Side-chain preferences of a minibinder against archaeal RimI

The surface covered by this 91-residue minibinder comprises a helix with exposed phenylalanines, several neighbouring strands, and loops that mix aromatic and acidic side chains. It belongs to the archaeal ribosomal-protein-alanine acetyltransferase RimI. All structures and binding effects described here are computed, not measured.

Target sequence: MEIRIMRSEDEPKAYSLISESLDEYFAPQVITFFRMQWPAGQIVACDLFGNILCYLAGTKLPNGRVSIHLFATSAGNRGKGIGTMVLNRFKQAALMEGFTSIQLEVKEHNTRAMEFYKRNGFVPVEFLESFYNDGSSGVRMVCDLNDRRSFSAQT

Starting binder sequence: GVLELLEELLNALDDVDEGFEIFKEIAELFDEGLVDVEVEGEEIFDLLTEIADRAGDRRAQRSLEDYADFTDAQEVSYVVQYVFFRVFVRN

The predicted pose of the binder on its target:
């Protein structure tokens, strides 16, 4: 298994992963769009056969911040620490370019995702009423990359 | 320039392929340093707000409120990218 920056040949399998794993439709151009904007912010875990086990799509924001827009691990590979390895590689990519924090949003009832992000140095900072298209609310979470706790969140 | 392209983007809200081609032209203007945010920044922000409002995209609208204080062309380009993603790509 390898954790690395996405390559152009990974795009079809990465698109299949997010389409199967997320309950939203995305335009076919979504992966190319992210790679155009920030190639180094697109992190994959892949096996020896080129299958994509996990994909994290990062983007840049103002004020020294980056965002996670897509993050999925394939169903057969969850619970193996792969997501944490991919997220740590993304933190490294953001730090190398001088960014100071990461933000994301999760649905208010997604306790599993919130626990995962809390273990990885994220804290809830804002409730986002009626944030999603289905009318559900969200929670904005932020990880401060200059805090040593963001890199020691492990057990 | 960039204002005319943002107006074209506003008129292409239902056409992802056209929107993507217009966005590439906008991105090129930013890359070439042809956007003067001290002069054009307020109008860029106004057009982005109109794009988000017409699309009815709450996440785009919320982000424009969060990033009202643009500091330079690079940061403005990040906001343009995010609004484009919300309005054209995530459908």
């Amino acid at each position: 298994m390898e954790i690395r920056i996405m390559r152009s040949e990974d795009e079809p399998k990465a698109y299949s992963l997010i389409s199967e794993s997320l309950d939203e439709y995305f335009a076919p151009q979504v992966i190319t769009f992210f790679r155009m904007q920030w190639p180094a912010g697109q992190i994959v875990a892949c096996d020896l056969f080129g299958n994509i086990l996990c994909y994290l799509a990062g983007t840049k924001l103002p004020n020294g911040r980056v965002s996670i827009h897509l993050f999925a691990t394939s169903a057969g590979n969850r619970g193996k620490g792969i997501g944490t390895m991919v997220l740590n590689r993304f933190k490294q990519a953001a730090l190398m370019e001088g960014f100071t924090s990461i933000q994301l949003e999760v649905k208010e009832h997604n306790t599993r995702a919130m626990e995962f992000y809390k273990r990885n140095g994220f804290v809830p900072v804002e409730f986002l009423e009626s944030f999603y298209n289905d009318g559900s609310s969200g929670v904005r979470m932020v990880c401060d990359l200059n805090d040593r706790r963001s890199f020691s969140a492990q057990t | 320039g960039v204002l005319e392209l943002l107006e074209e983007l506003l008129n292409a809200l239902d056409d992802v392929d056209e929107g993507f081609e217009i966005f590439k032209e906008i991105a090129e203007l930013f890359d070439e340093g042809l956007v003067d945010v001290e002069v054009e920044g307020e109008e860029i922000f106004d057009l982005l707000t109109e794009i988000a409002d017409r699309a009815g995209d709450r996440r785009a609208q919320r982000s424009l409120e969060d990033y009202a204080d643009f500091t330079d062309a690079q940061e403005v380009s990040y906001v343009v990218q995010y609004v484009f993603f919300r309005v054209f790509v995530r459908n």

Initially, binder helices 2 and 5 meet the target helix around Phe33, while binder helix 4 faces the target loop containing Phe131. Residues below belong to the binder unless assigned to the target. Each variant is compared with the parent sequence, the best design up to that point, and only improvements are carried forward.

The substitution R62D is predicted to worsen binding. Arg62, in helix 4, forms a salt bridge with target Glu126, whereas aspartate finds no lasting partner. A short, negative side chain probably suits this acidic neighbourhood poorly.

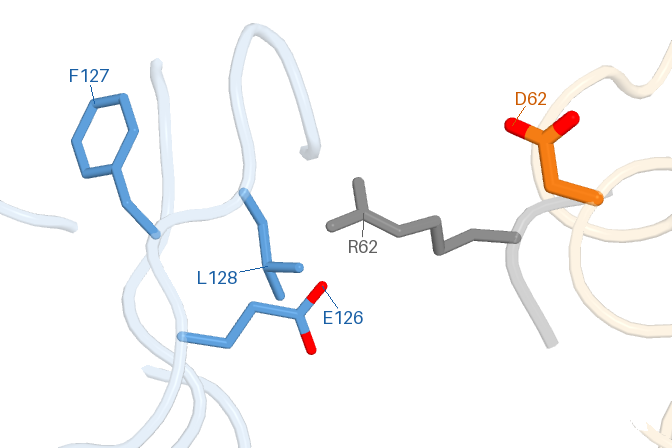
R62D beside target Glu126 and Leu128, with the old side chain gray, the new one orange and target residues blue. Throughout, dashed lines are the polar contacts of just the one model drawn; some don't hold up in repeat predictions, and the text doesn't count them.

Here D17H/Y78F lowers predicted binding. In helix 2, Asp17 hydrogen-bonds to target Gln29, which histidine only grazes. In helix 5, Phe78 preserves the tyrosine's packing against target Lys60, Leu61 and Pro62. The lost hydrogen bond is a plausible cause, although neither substitution is tested alone.

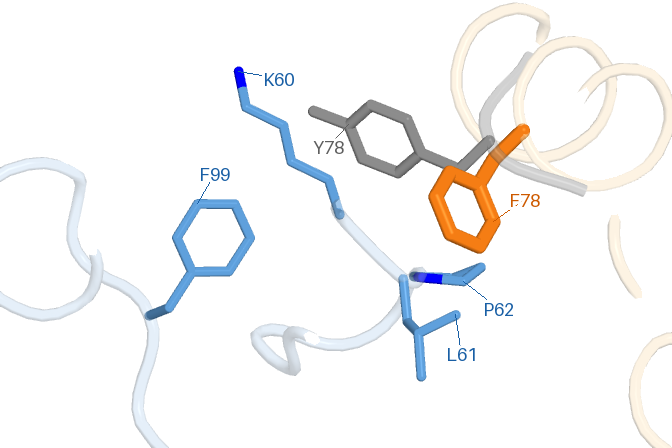
Y78F beside target Lys60, Leu61 and Pro62.

For R90N, the prediction is enhanced binding. Arg90, in the terminal loop, simply rests against target Phe26. Asparagine keeps that contact and adds hydrogen bonds to target Glu24 and the backbone of target Tyr25, suggesting that a compact amide fits this loop edge. The variant becomes the parent sequence.

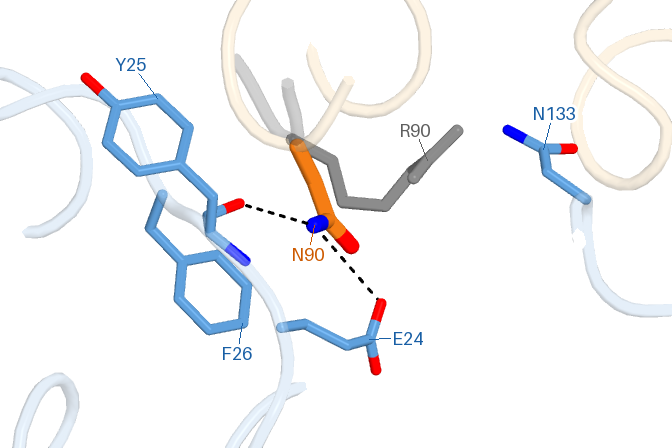
R90N beside target Glu24, Tyr25 and Phe26.

After R59V/R62P/Y67F, modelled binding moves sharply downward. In the new parent, Arg59 pairs with target Glu24 and lies against target Phe131 and Tyr132, while Arg62 engages target Phe131 and the backbone of target Glu129. These contacts disappear and the binder shifts, although Phe67 still meets target Pro62. Proline may also distort helix 4.

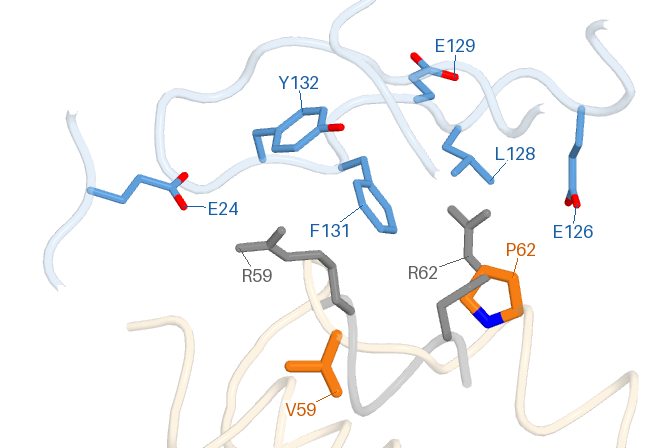
R59V and R62P beside target Glu24, Glu129, Phe131 and Tyr132.

The effect of D17R/G56L is a large fall in predicted affinity. The parent's Asp17 bonds to target Gln29, and its loop residue Gly56 brushes target Asn133. The variant cannot be placed reliably, so contacts offer no explanation, though the loop may need glycine's flexibility.

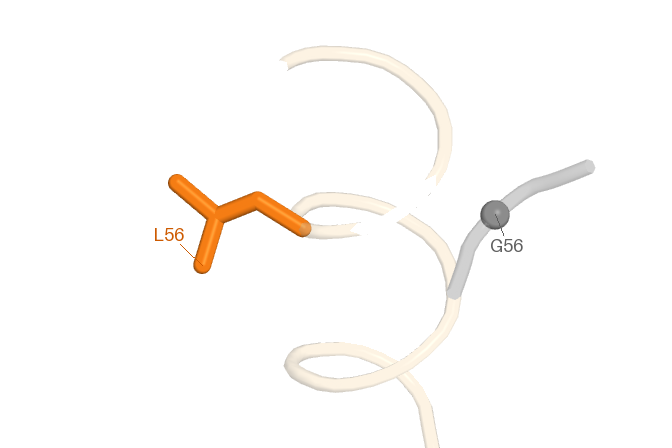
G56L laid onto the parent's pose, with no target residue near enough to draw.

Carrying Y67H, the binder is expected to bind about as well as the parent. Histidine in helix 4 covers target Pro62 as tyrosine does, so either ring seems adequate, even though Phe70 loses its contact with that proline. Tyr67 is retained.

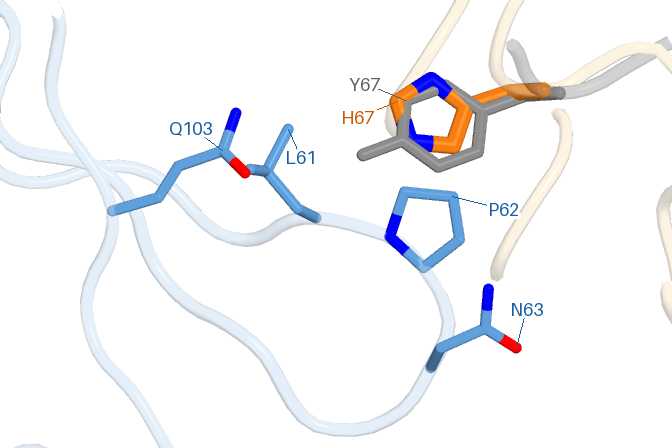
Y67H beside target Leu61, Pro62 and Asn63.

The predicted consequence of D57A/R59W is weaker binding. Alanine removes the hydrogen bond from loop residue Asp57 to target Asn133. Tryptophan lies against target Glu105 and Phe131 but cannot reproduce the salt bridge from Arg59 to target Glu24. Bulk may be a poor replacement for charge, although the two effects are not separated.

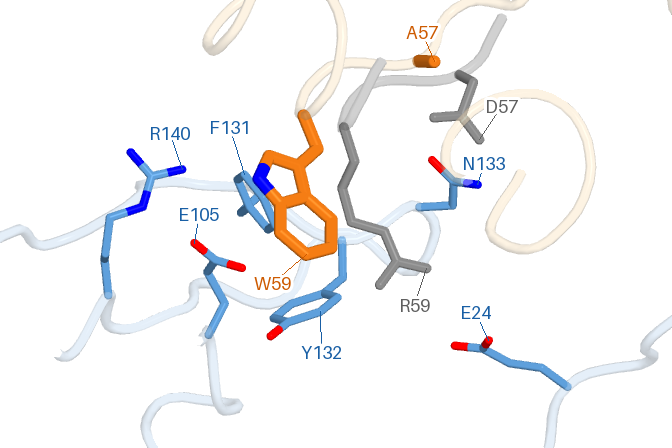
D57A and R59W beside target Glu24, Glu105, Phe131 and Asn133.

The pair R58F/R59S greatly lowers computed binding. Phe58 stays against target Ser130 but lacks the arginine's hydrogen bonds to that residue's backbone and to target Asn133. Ser59 touches target Phe131 without reaching target Glu24 or Tyr132. Helix 4 appears to need polar attachments as well as packing.

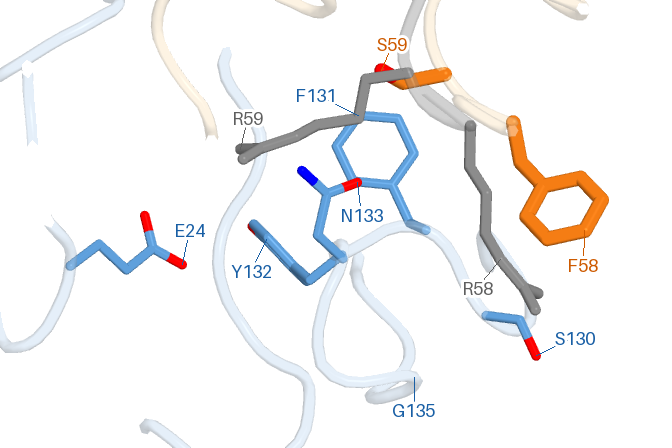
R58F and R59S beside target Glu24, Ser130, Phe131 and Tyr132.

For E75T, the prediction is essentially unchanged binding. Threonine in helix 5 keeps the glutamate's contact with target Pro62 but loses its hydrogen bond to the backbone of target Asn63. That bond seems to contribute little, and the parent sequence stands.

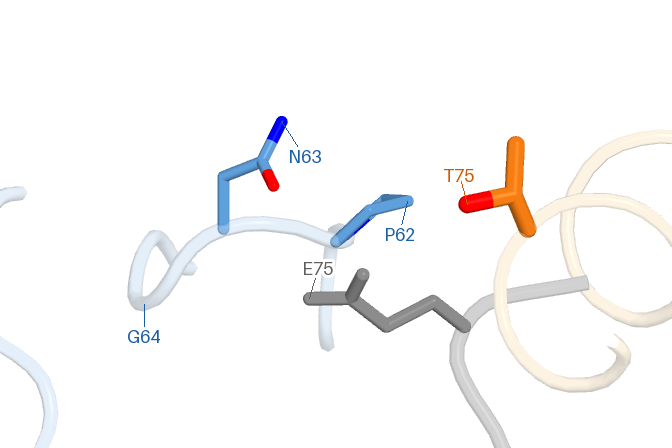
E75T beside target Pro62, Asn63 and Gly64.

With F88Y/V89Q, modelled binding declines. Position 88, near the end of helix 5, hardly meets the target with either ring. Val89 packs against target Val30 and shares a backbone hydrogen bond with target Ala27, whereas glutamine instead contacts target Phe26 and bonds to target His69. Asn90 also loses its hold on the target loop, a cost that may outweigh the new interactions.

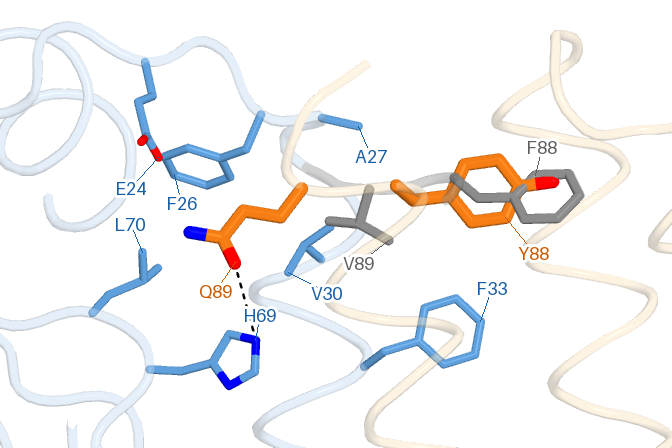
F88Y and V89Q beside target Phe26, Ala27, Val30 and His69.

Introducing E75K/N90I reduces predicted affinity. Lys75 still touches target Pro62 and Ile90 target Phe26, but both positions lose their hydrogen bonds. The salt bridge between Asp66 and target Arg140 also disappears, leaving several possible causes.

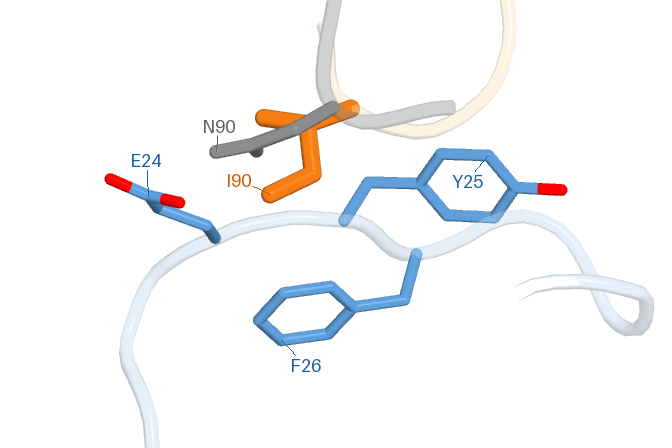
N90I beside target Glu24, Tyr25 and Phe26.

Carrying G56A/N90I, the binder forms a far weaker predicted interaction than the parent. No dependable bound arrangement emerges from which to read contacts. Isoleucine cannot supply the side-chain hydrogen bonds of Asn90, and alanine may strain the loop at Gly56, but their shares in the loss are uncertain.

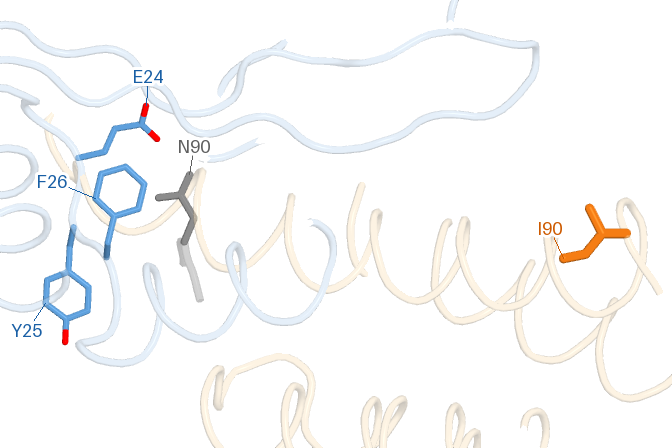
N90I laid onto the parent's pose beside target Glu24, Tyr25 and Phe26.

The computed consequence of R62M/E75V is much poorer binding. Hydrophobic side chains replace those that bond to the target backbone at Glu129 and Asn63, respectively. The variant's placement is unresolved, though the tolerance of E75T makes the loss of Arg62 the likelier cause.

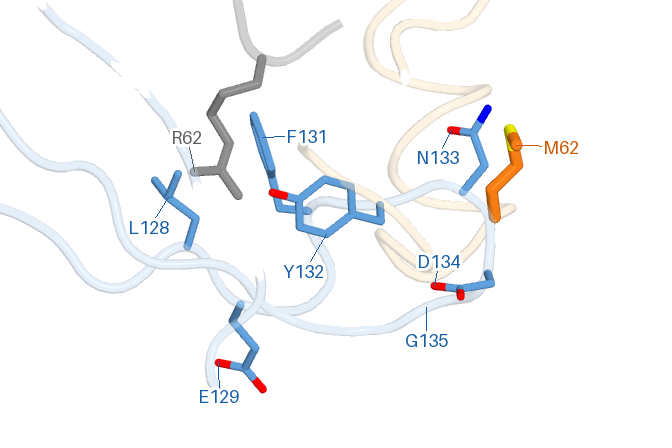
R62M laid onto the parent's pose beside target Leu128, Glu129 and Phe131.

Here E75D keeps predicted binding roughly steady and is not adopted. Like threonine, aspartate touches target Pro62 without bonding to target Asn63. Together these variants suggest that neither the length nor the charge of Glu75 is essential.

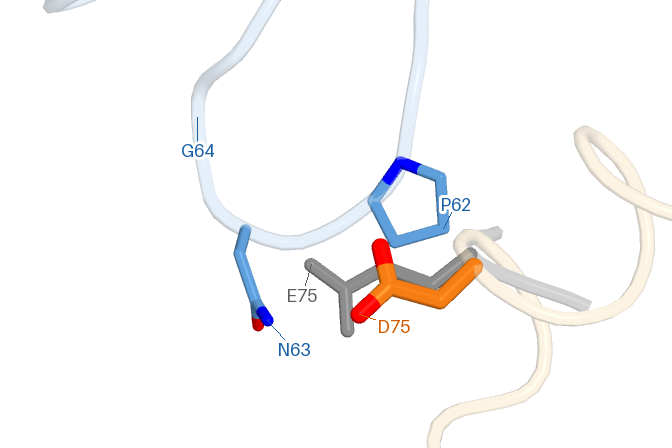
E75D beside target Pro62, Asn63 and Gly64.

For R59I/R62I/N90M, the prediction is greatly reduced binding. Both isoleucines remain against target Phe131, and methionine against target Phe26. Gone are the polar links to target Glu24 and to the target backbone at Tyr25 and Glu129, which implies that hydrophobic contact alone is insufficient across these loops.

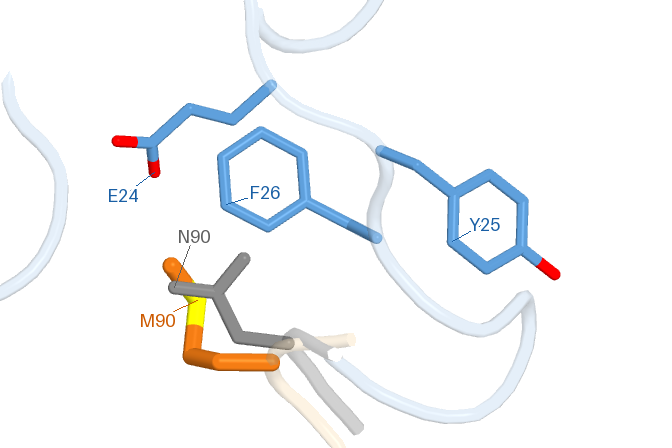
N90M beside target Glu24, Tyr25 and Phe26.

After N90I alone, modelled binding moves downward. Isoleucine sits against target Glu24 and Phe26 but makes none of the asparagine's hydrogen bonds. This isolated substitution supports the inference that position 90 benefits from its amide.

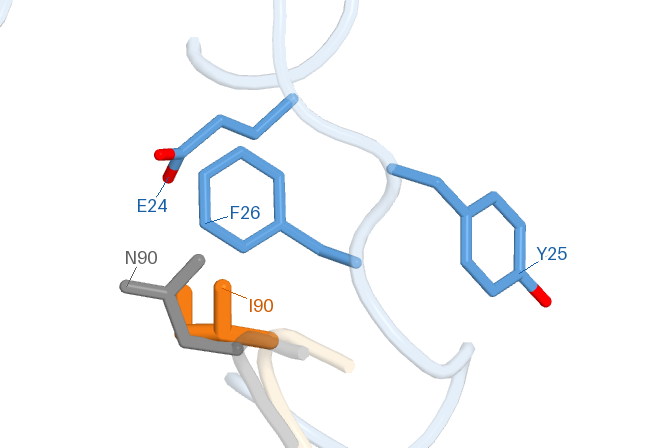
N90I beside target Glu24, Tyr25 and Phe26.

The effect of F23Y/V89L is a large rise in predicted affinity. In helix 2, Tyr23 preserves packing against target Phe33, Met36 and Gln37 and adds a hydrogen bond to the last of these. Leu89 keeps the valine's contacts with target Ala27 and Val30 while extending to target Phe33. Both plausibly improve the fit around the target helix, although neither can be credited separately. Asn90 loses its bond to target Glu24, which thus appears dispensable here. Both substitutions enter the parent sequence.

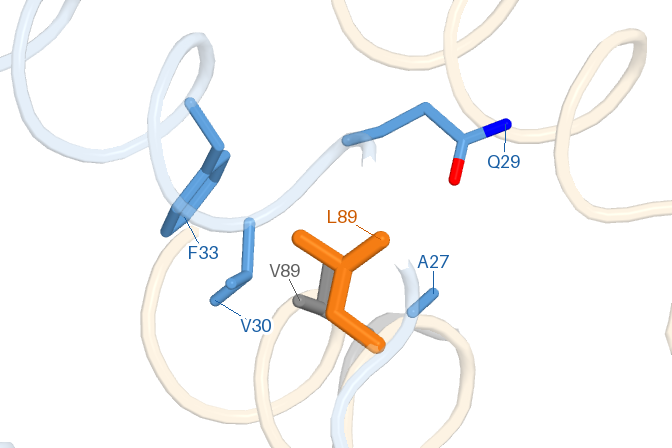
V89L beside target Ala27, Val30 and Phe33.

Carrying D57V/D66E/F70V, the binder is expected to bind more strongly than this parent. Asp66 and Phe70 have no persistent target contact in the parent, whereas the longer Glu66 forms a salt bridge with target Arg140 and loop residue Val70 settles against target Pro62. Val57 gives up the hydrogen bond to target Asn133, which also exchanges a backbone hydrogen bond with Arg58 for one with Asn90. The gains apparently outweigh the losses, and the substitutions are kept as a group.

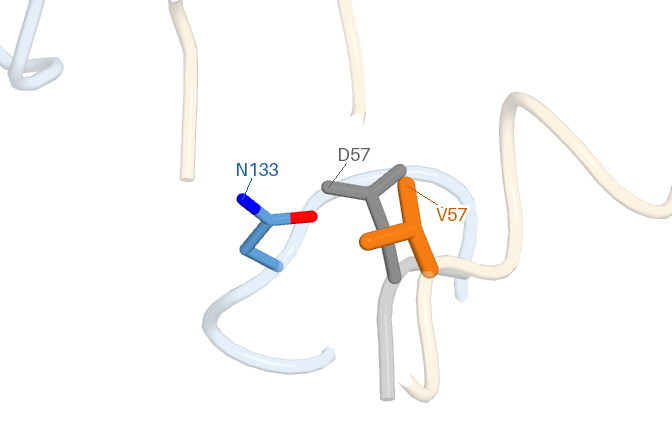
D57V beside target Asn133.

The best design overall is therefore F23Y/D57V/D66E/F70V/V89L/R90N, which has a confidently modelled interface and far better predicted binding than the starting sequence.

Final binder sequence: GVLELLEELLNALDDVDEGFEIYKEIAELFDEGLVDVEVEGEEIFDLLTEIADRAGVRRAQRSLEEYADVTDAQEVSYVVQYVFFRVFLNN

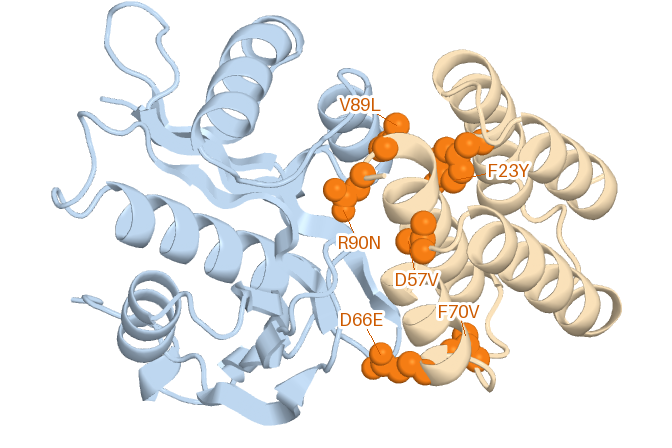
The final complex, with the target pale blue, the binder pale orange and side chains that differ from the start as orange spheres.

The predictions favor a binder that combines a hydrophobic centre with specific polar contacts around it. Phe20, Tyr23, Phe84, Phe85 and Leu89 surround target Phe33, with a hydrogen-bonding aromatic at 23 and a larger aliphatic residue at 89 favored as a pair. Tyr67, Val70 and Tyr78 cover target Pro62. The target loops are best served by arginines at 58, 59 and 62 and a small amide at 90, while Asp17 and Glu66 supply acidic partners for target Gln29 and Arg140. Among these polar preferences, only those at 62 and 90 have support from single substitutions. Position 67 tolerates histidine, and position 75 threonine or aspartate. The predictions disfavor charge reversal at 62, hydrophobic replacement of the helix 4 arginines or Asn90 and, on the evidence of combined substitutions, glutamine at 89 or the loss of Gly56.